Mutating a minibinder against a DHHA1 domain-containing protein

The target was a DHHA1 domain-containing protein from Poales.

Target sequence: MWWCHQGLPIMVFSTDEASNKAVIYAGVPADAPNGFKVLDWLTPSIAPLKGKGGGGKNGLAQGQGSDASRVKEAMELATQIASMKLS

Starting binder sequence: EEFFENVERIEVEVDRSDGGWSIDLLVVLRDGSRIRLFAVVFFRSRDDAERIMRAVLDYARRRYLQ

Here is the predicted structure of the unmutated complex.
């Protein structure tokens, strides 16, 4: 996956307004400090989307959400959680 | 790297927030359809933000333009 090659924590939300669904991808680099785990980042971040996540191997996770209308709230959570874990 | 005929334009909005940046990427296709991606990136420098922005654009070009 392209985003895992960036060397930085990244979360991408792909939304489909017509179906009100979201697909979320998250990646955390292998050298992330303090055991920053991708599922510990993804799972709380996608709660506003009524989302469920999976994966976690090799720092890669994905999720699905059934309420794409709150994607900006999920992005704010993702930023806050990553900031806390990487500080 | 390759020009893709299906894209009319790509619009990017980047917002600064505490601890990171958010990216709102809109790909407008020639048939009028729209693909919207949102990305949240935690980074410590402007150079990292620019690199990630370029990578998101490249991903959109490859994923949707073939």
């Amino acid at each position: 996956m392209w985003w895992c090659h960036q060397g930085l924590p990244i979360m991408v939300f792909s939304t489909d307004e017509a179906s009100n669904k979201a697909v979320i991808y998250a990646g955390v680099p292998a050298d992330a400090p303090n055991g920053f785990k991708v599922l510990d980042w993804l799972t709380p971040s996608i709660a506003p989307l009524k989302g469920k996540g999976g994966g976690g191997k090799n720092g890669l996770a994905q999720g699905q959400g059934s309420d794409a209308s709150r994607v900006k709230e999920a992005m704010e959570l993702a930023t806050q959680i990553a900031s806390m874990k990487l500080s | 790297e390759e020009f893709f005929e299906n894209v009319e334009r790509i619009e990017v909005e980047v917002d600064r927030s505490d601890g990171g940046w958010s990216i709102d990427l809109l790909v407008v296709l020639r048939d009028g359809s729209r693909i919207r991606l949102f990305a949240v990136v935690f980074f410590r420098s402007r150079d990292d933000a620019e690199r990630i922005m370029r990578a998101v654009l490249d991903y959109a070009r490859r994923r949707y333009l073939q």

All structures and outcomes here were computed rather than measured, so every effect on binding is a prediction.

In round 1, V41E, in the binder's third strand, was predicted to leave it a poorer binder than the starting design. Neither version could be placed on the target reliably, so no contacts explained the difference. The starting design remained the template, the best design so far and the one on which the next mutation was made.

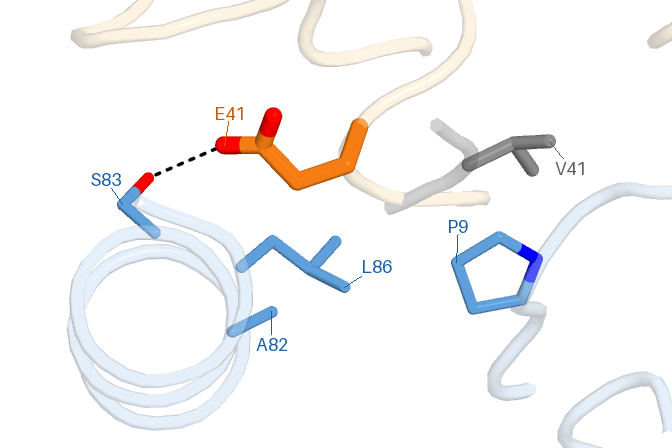
V41E near target P9, A82, S83 and L86, with the old binder laid onto the new pose, the old side chain gray, the new one orange and target residues blue. Here and below, any dashes link polar atoms that lie close in one sampled model; the discussion ignores those that don't recur across predictions.

Round 2 modeled S22W, in the second strand, and it appeared to enhance binding. With serine the binder had no settled position, whereas the tryptophan lay against K72, M75 and E76 of a target helix and hydrogen-bonded to T79. Its broad ring can cover methionine and the carbon stems of charged residues while donating a hydrogen bond, which probably gave the binder an anchor. S22W was carried forward.

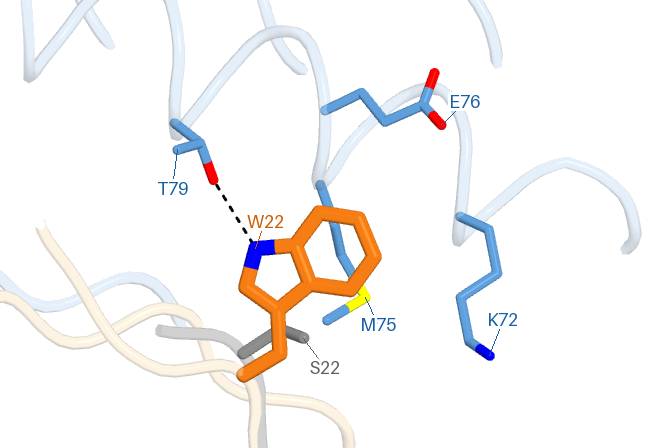
S22W with target K72, M75, E76 and T79.

Round 3 paired D24Q in the second strand with V40W in the third, for a large loss in predicted affinity. Binder D24 had only grazed target K72, but V40 had made a backbone hydrogen bond with target M11 and rested on M75. The double mutant had no reliable placement. Tryptophan may have been too bulky where the strands met, although neither mutation was tested alone. Both were dropped.

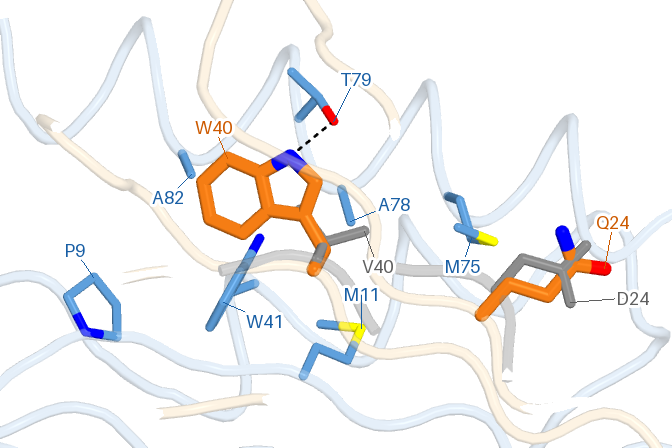
V40W and D24Q with target P9, M11, W41, M75, A78, T79 and A82.

According to the prediction in round 4, I52V, in the second helix, made the binder about as good at holding the target as the template. Isoleucine had nestled against target Q6, L8 and I10, while the shorter valine only brushed the latter two. Elsewhere, binder Y64 replaced R63 as a hydrogen-bond partner of target S14, and binder D18 lost its backbone bond to target S83. With no net benefit, the template kept I52.

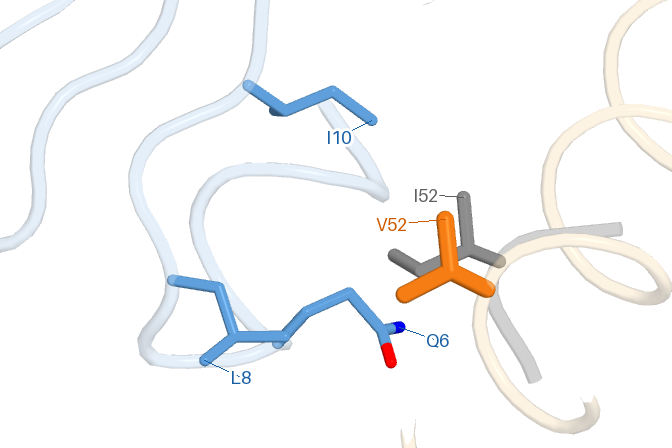
I52V with target Q6, L8 and I10.

With V40S in round 5, the modeled association deteriorated sharply. Valine had paired with the backbone of target M11 and leaned on M75, but the serine variant found no dependable position. Serine has the same backbone groups, so the likely cause was its small, polar side chain, which covers methionine poorly and favors a strand less than valine does. V40 stayed.

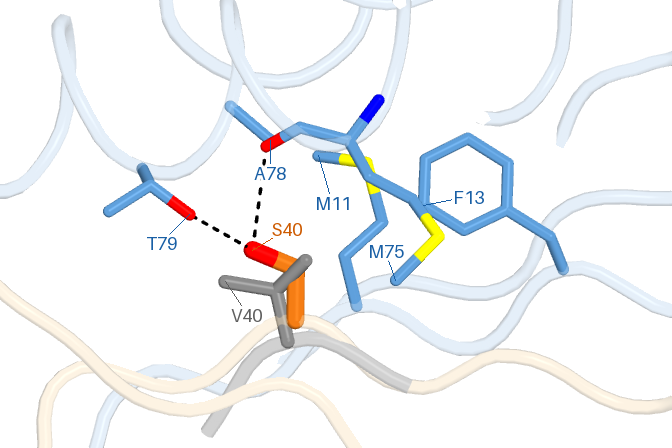
V40S with target M11, F13, M75, A78 and T79.

In round 6, F42W, in the loop after the third strand, was predicted to leave binding essentially unchanged. Phenylalanine had formed a backbone hydrogen bond with target P9 and touched P9, W41, T79, A82 and L86. Tryptophan retained only the packing against P9, T79 and A82, and binder R63 lost its bond to target S14. These losses did not explain the even result. The template kept F42.

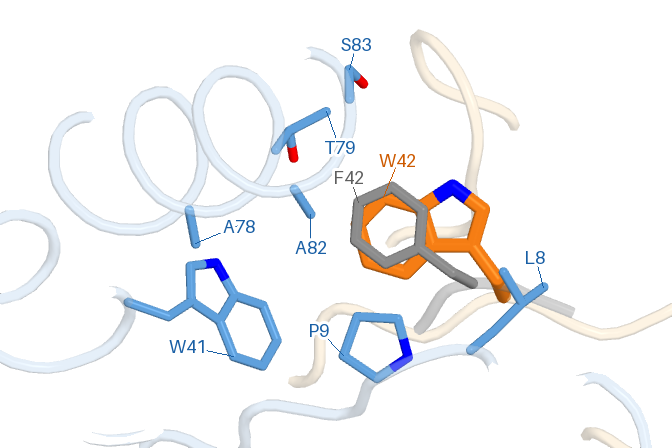
F42W with target L8, P9, W41, A78, T79, A82 and S83.

Round 7 modeled R63M, in the second helix, and it appeared to leave binding largely unaffected. Arginine had hydrogen-bonded to S14 on the target strand, and methionine lay against that same residue. A long nonpolar side chain could apparently stand in for the polar contact, but it offered no advantage, and R63 was retained.

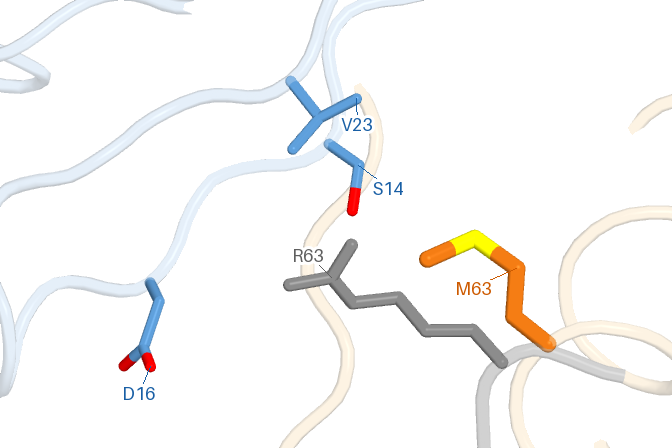
R63M with target S14, D16 and V23.

Round 8 combined D15E in the first strand with V56L in the second helix, for a large gain in predicted affinity. Binder position 15 made no lasting target contact before or after. V56 had skimmed target W2, whereas the longer leucine settled onto V12 of the target strand. Binder R51 lost a hydrogen bond to target Q6. Better hydrophobic packing was a plausible reason for the gain, but the two mutations were never separated, so neither could take the credit. Both entered the template.

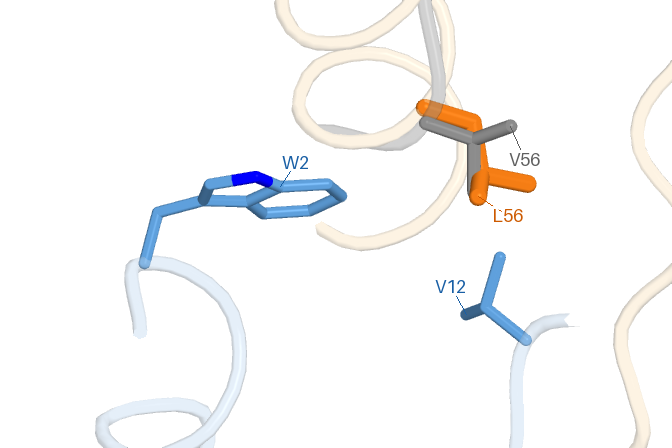
V56L with target W2 and V12.

According to the prediction in round 9, V40A made the binder far worse at holding the target. Alanine touched target V12 but lacked valine's backbone bond to M11 and its contact with M75. Binder F38, F42 and L56 also lost their packing against target T15, P9 and V12, respectively, although R51 regained its bond to target Q6. Together with V40S, this suggested that position 40 needed enough nonpolar bulk to seat the strand. The mutation was discarded.

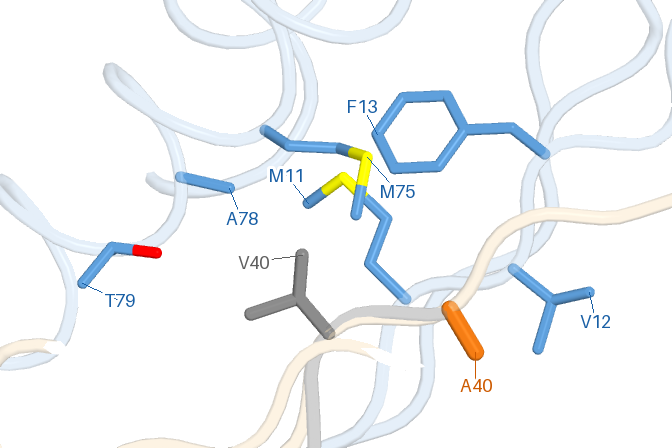
V40A with target M11, V12, F13, M75, A78 and T79.

With R62I, in the second helix, the computed association seemed to deteriorate in round 10. Arginine had rested against target W2, while isoleucine made no persistent contact. A long, positively charged side chain suits the face of an aromatic ring, and the shorter, branched isoleucine probably could not reach it. The template kept R62.

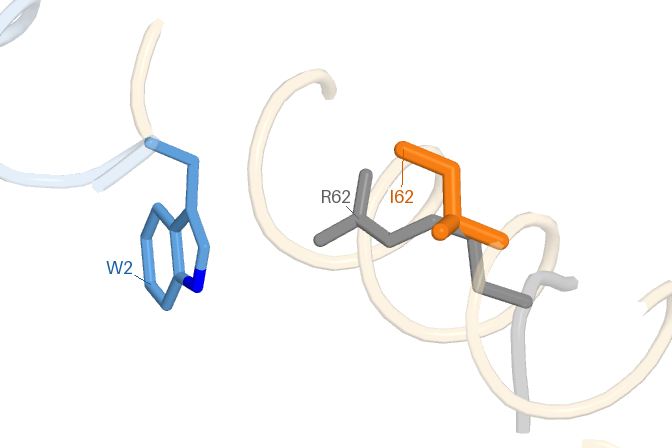
R62I with target W2.

In round 11, F38E, in the third strand, was predicted to give a poorer binder than the template. Phenylalanine had contacted target F13, T15, V71, K72 and M75. Glutamate kept the backbone bond to F13 and the packing against V71 and M75, and both it and binder D24 formed salt bridges with target K72. Among other shifts, binder W22 lost contact with that lysine. The new charge pairs apparently did not repay the cost of putting a carboxylate in a largely hydrophobic patch, and the mutation was dropped.

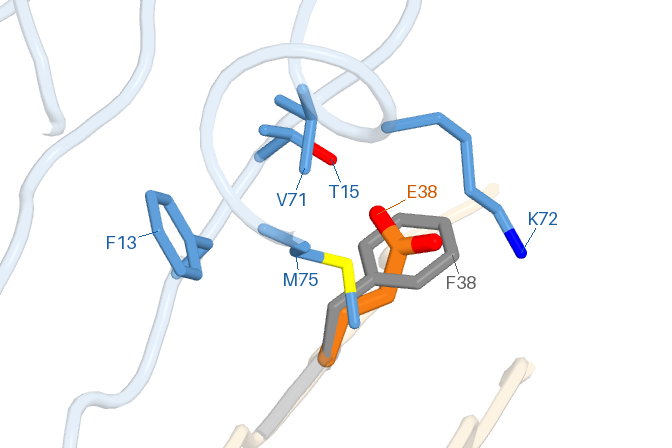
F38E with target F13, T15, V71, K72 and M75.

Round 12 modeled A39V, also in the third strand, and it appeared to impair binding severely. Alanine had only lightly touched target M11, V12 and M75. Valine pressed against V12, but binder L56 shifted from that residue to target W2, while binder I52 and Y59 lost their contacts with target I10 and Y25. The extra bulk may have crowded the binder's helix away from the target sheet. A39 stayed.

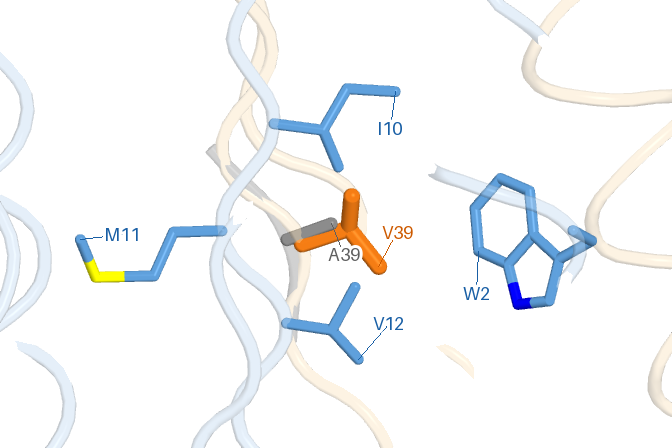
A39V with target W2, I10, M11 and V12.

Round 13 tested W22D, which brought a large loss in predicted affinity. Tryptophan had covered target K72, M75 and E76 and bonded to T79, whereas the aspartate variant could not be placed with confidence. Like the original serine, aspartate was probably too small and polar to cover this helix, and its charge may also have been repelled by target E76. The template kept W22.

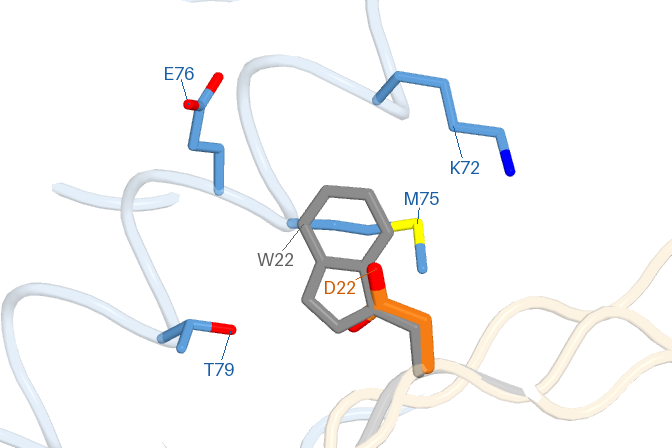
W22D with target K72, M75, E76 and T79.

According to the prediction in round 14, F38M made the binder better at holding the target. Methionine preserved the backbone bond to target F13 and the contacts with V71, K72 and M75, while giving up the ring's packing against F13 and T15. Next door, binder A39 now sat against target V12. A flexible side chain that, unlike glutamate, remained hydrophobic may have let the strands fit more closely. F38M joined the template.

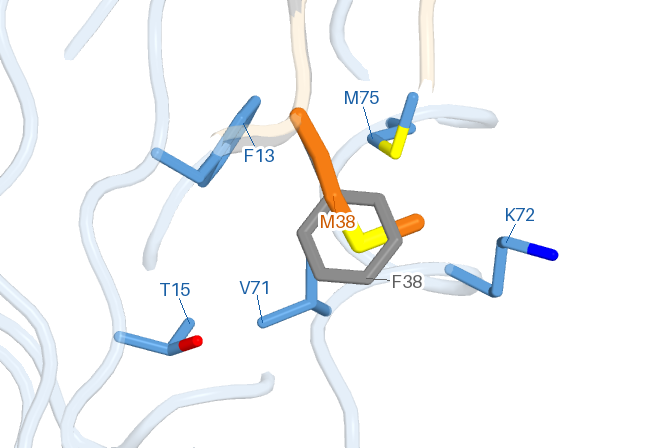
F38M with target F13, T15, V71, K72 and M75.

With R63N in round 15, the modeled association deteriorated greatly. In this template, arginine had hydrogen-bonded to target S14 and the backbone of T15, while asparagine held no stable contact. Since methionine had been tolerated on an earlier template, reach seemed to matter more here than charge or the ability to form hydrogen bonds. R63 was retained.

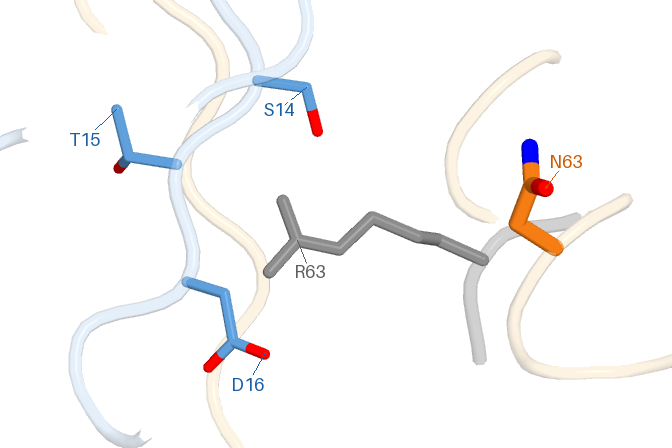
R63N with target S14, T15 and D16.

In round 16, Y59A, in the second helix, was predicted to give a better binder than the template. Tyrosine had touched target S14 and Y25 and hydrogen-bonded to the latter. Alanine instead met target W2, which binder A55 ceased to contact, while binder L37 gained packing against target V12 and binder F42 against target S83. Removing the large ring may have let the surrounding surfaces settle together, outweighing the lost bond. Y59A was kept.

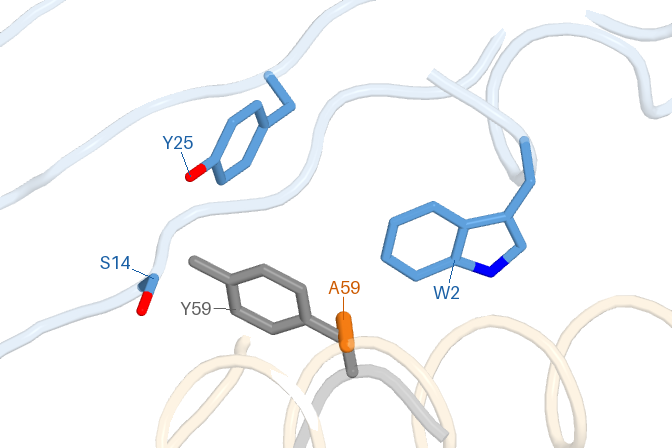
Y59A with target W2, S14 and Y25.

The best design overall carried D15E, S22W, F38M, V56L and Y59A. It had a confidently modeled interface and was predicted to bind far better than the starting design.

Final binder sequence: EEFFENVERIEVEVERSDGGWWIDLLVVLRDGSRIRLMAVVFFRSRDDAERIMRALLDAARRRYLQ

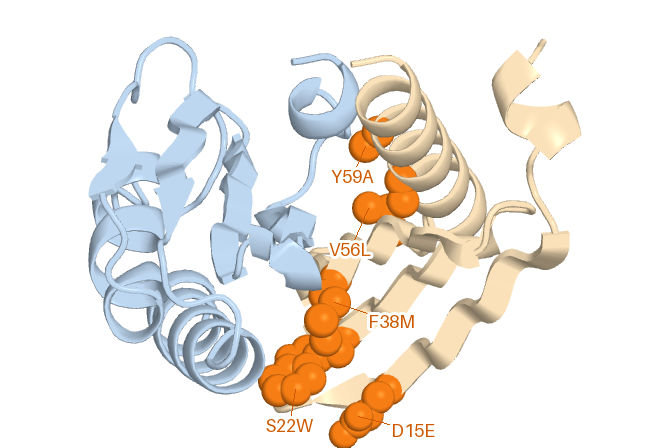
The whole final complex, with the target pale blue, the binder pale orange and the side chains that differ from the start as orange spheres.

For this target, the predictions favored a binder that paired with the target's strand, through backbone hydrogen bonds from binder R36, M38, V40 and F42 to target T15, F13, M11 and P9, respectively. Along that stretch they preferred a flexible hydrophobic residue at 38, a small one at 39 and valine at 40, and accepted either phenylalanine or tryptophan at 42. Beside it, they favored tryptophan at binder position 22 to cover the target helix around M75.

On the binder's second helix, the favored pattern was an aliphatic residue at 52 near target L8 and I10, alanine at 59, arginine at 62 against target W2, and a long side chain at 63 reaching target S14. Leucine at 56 fitted against target V12, though its benefit was seen only together with D15E. The predictions argued against shrinking 40, enlarging 39, placing an acidic residue at 22 or 38, and shortening 62 or 63.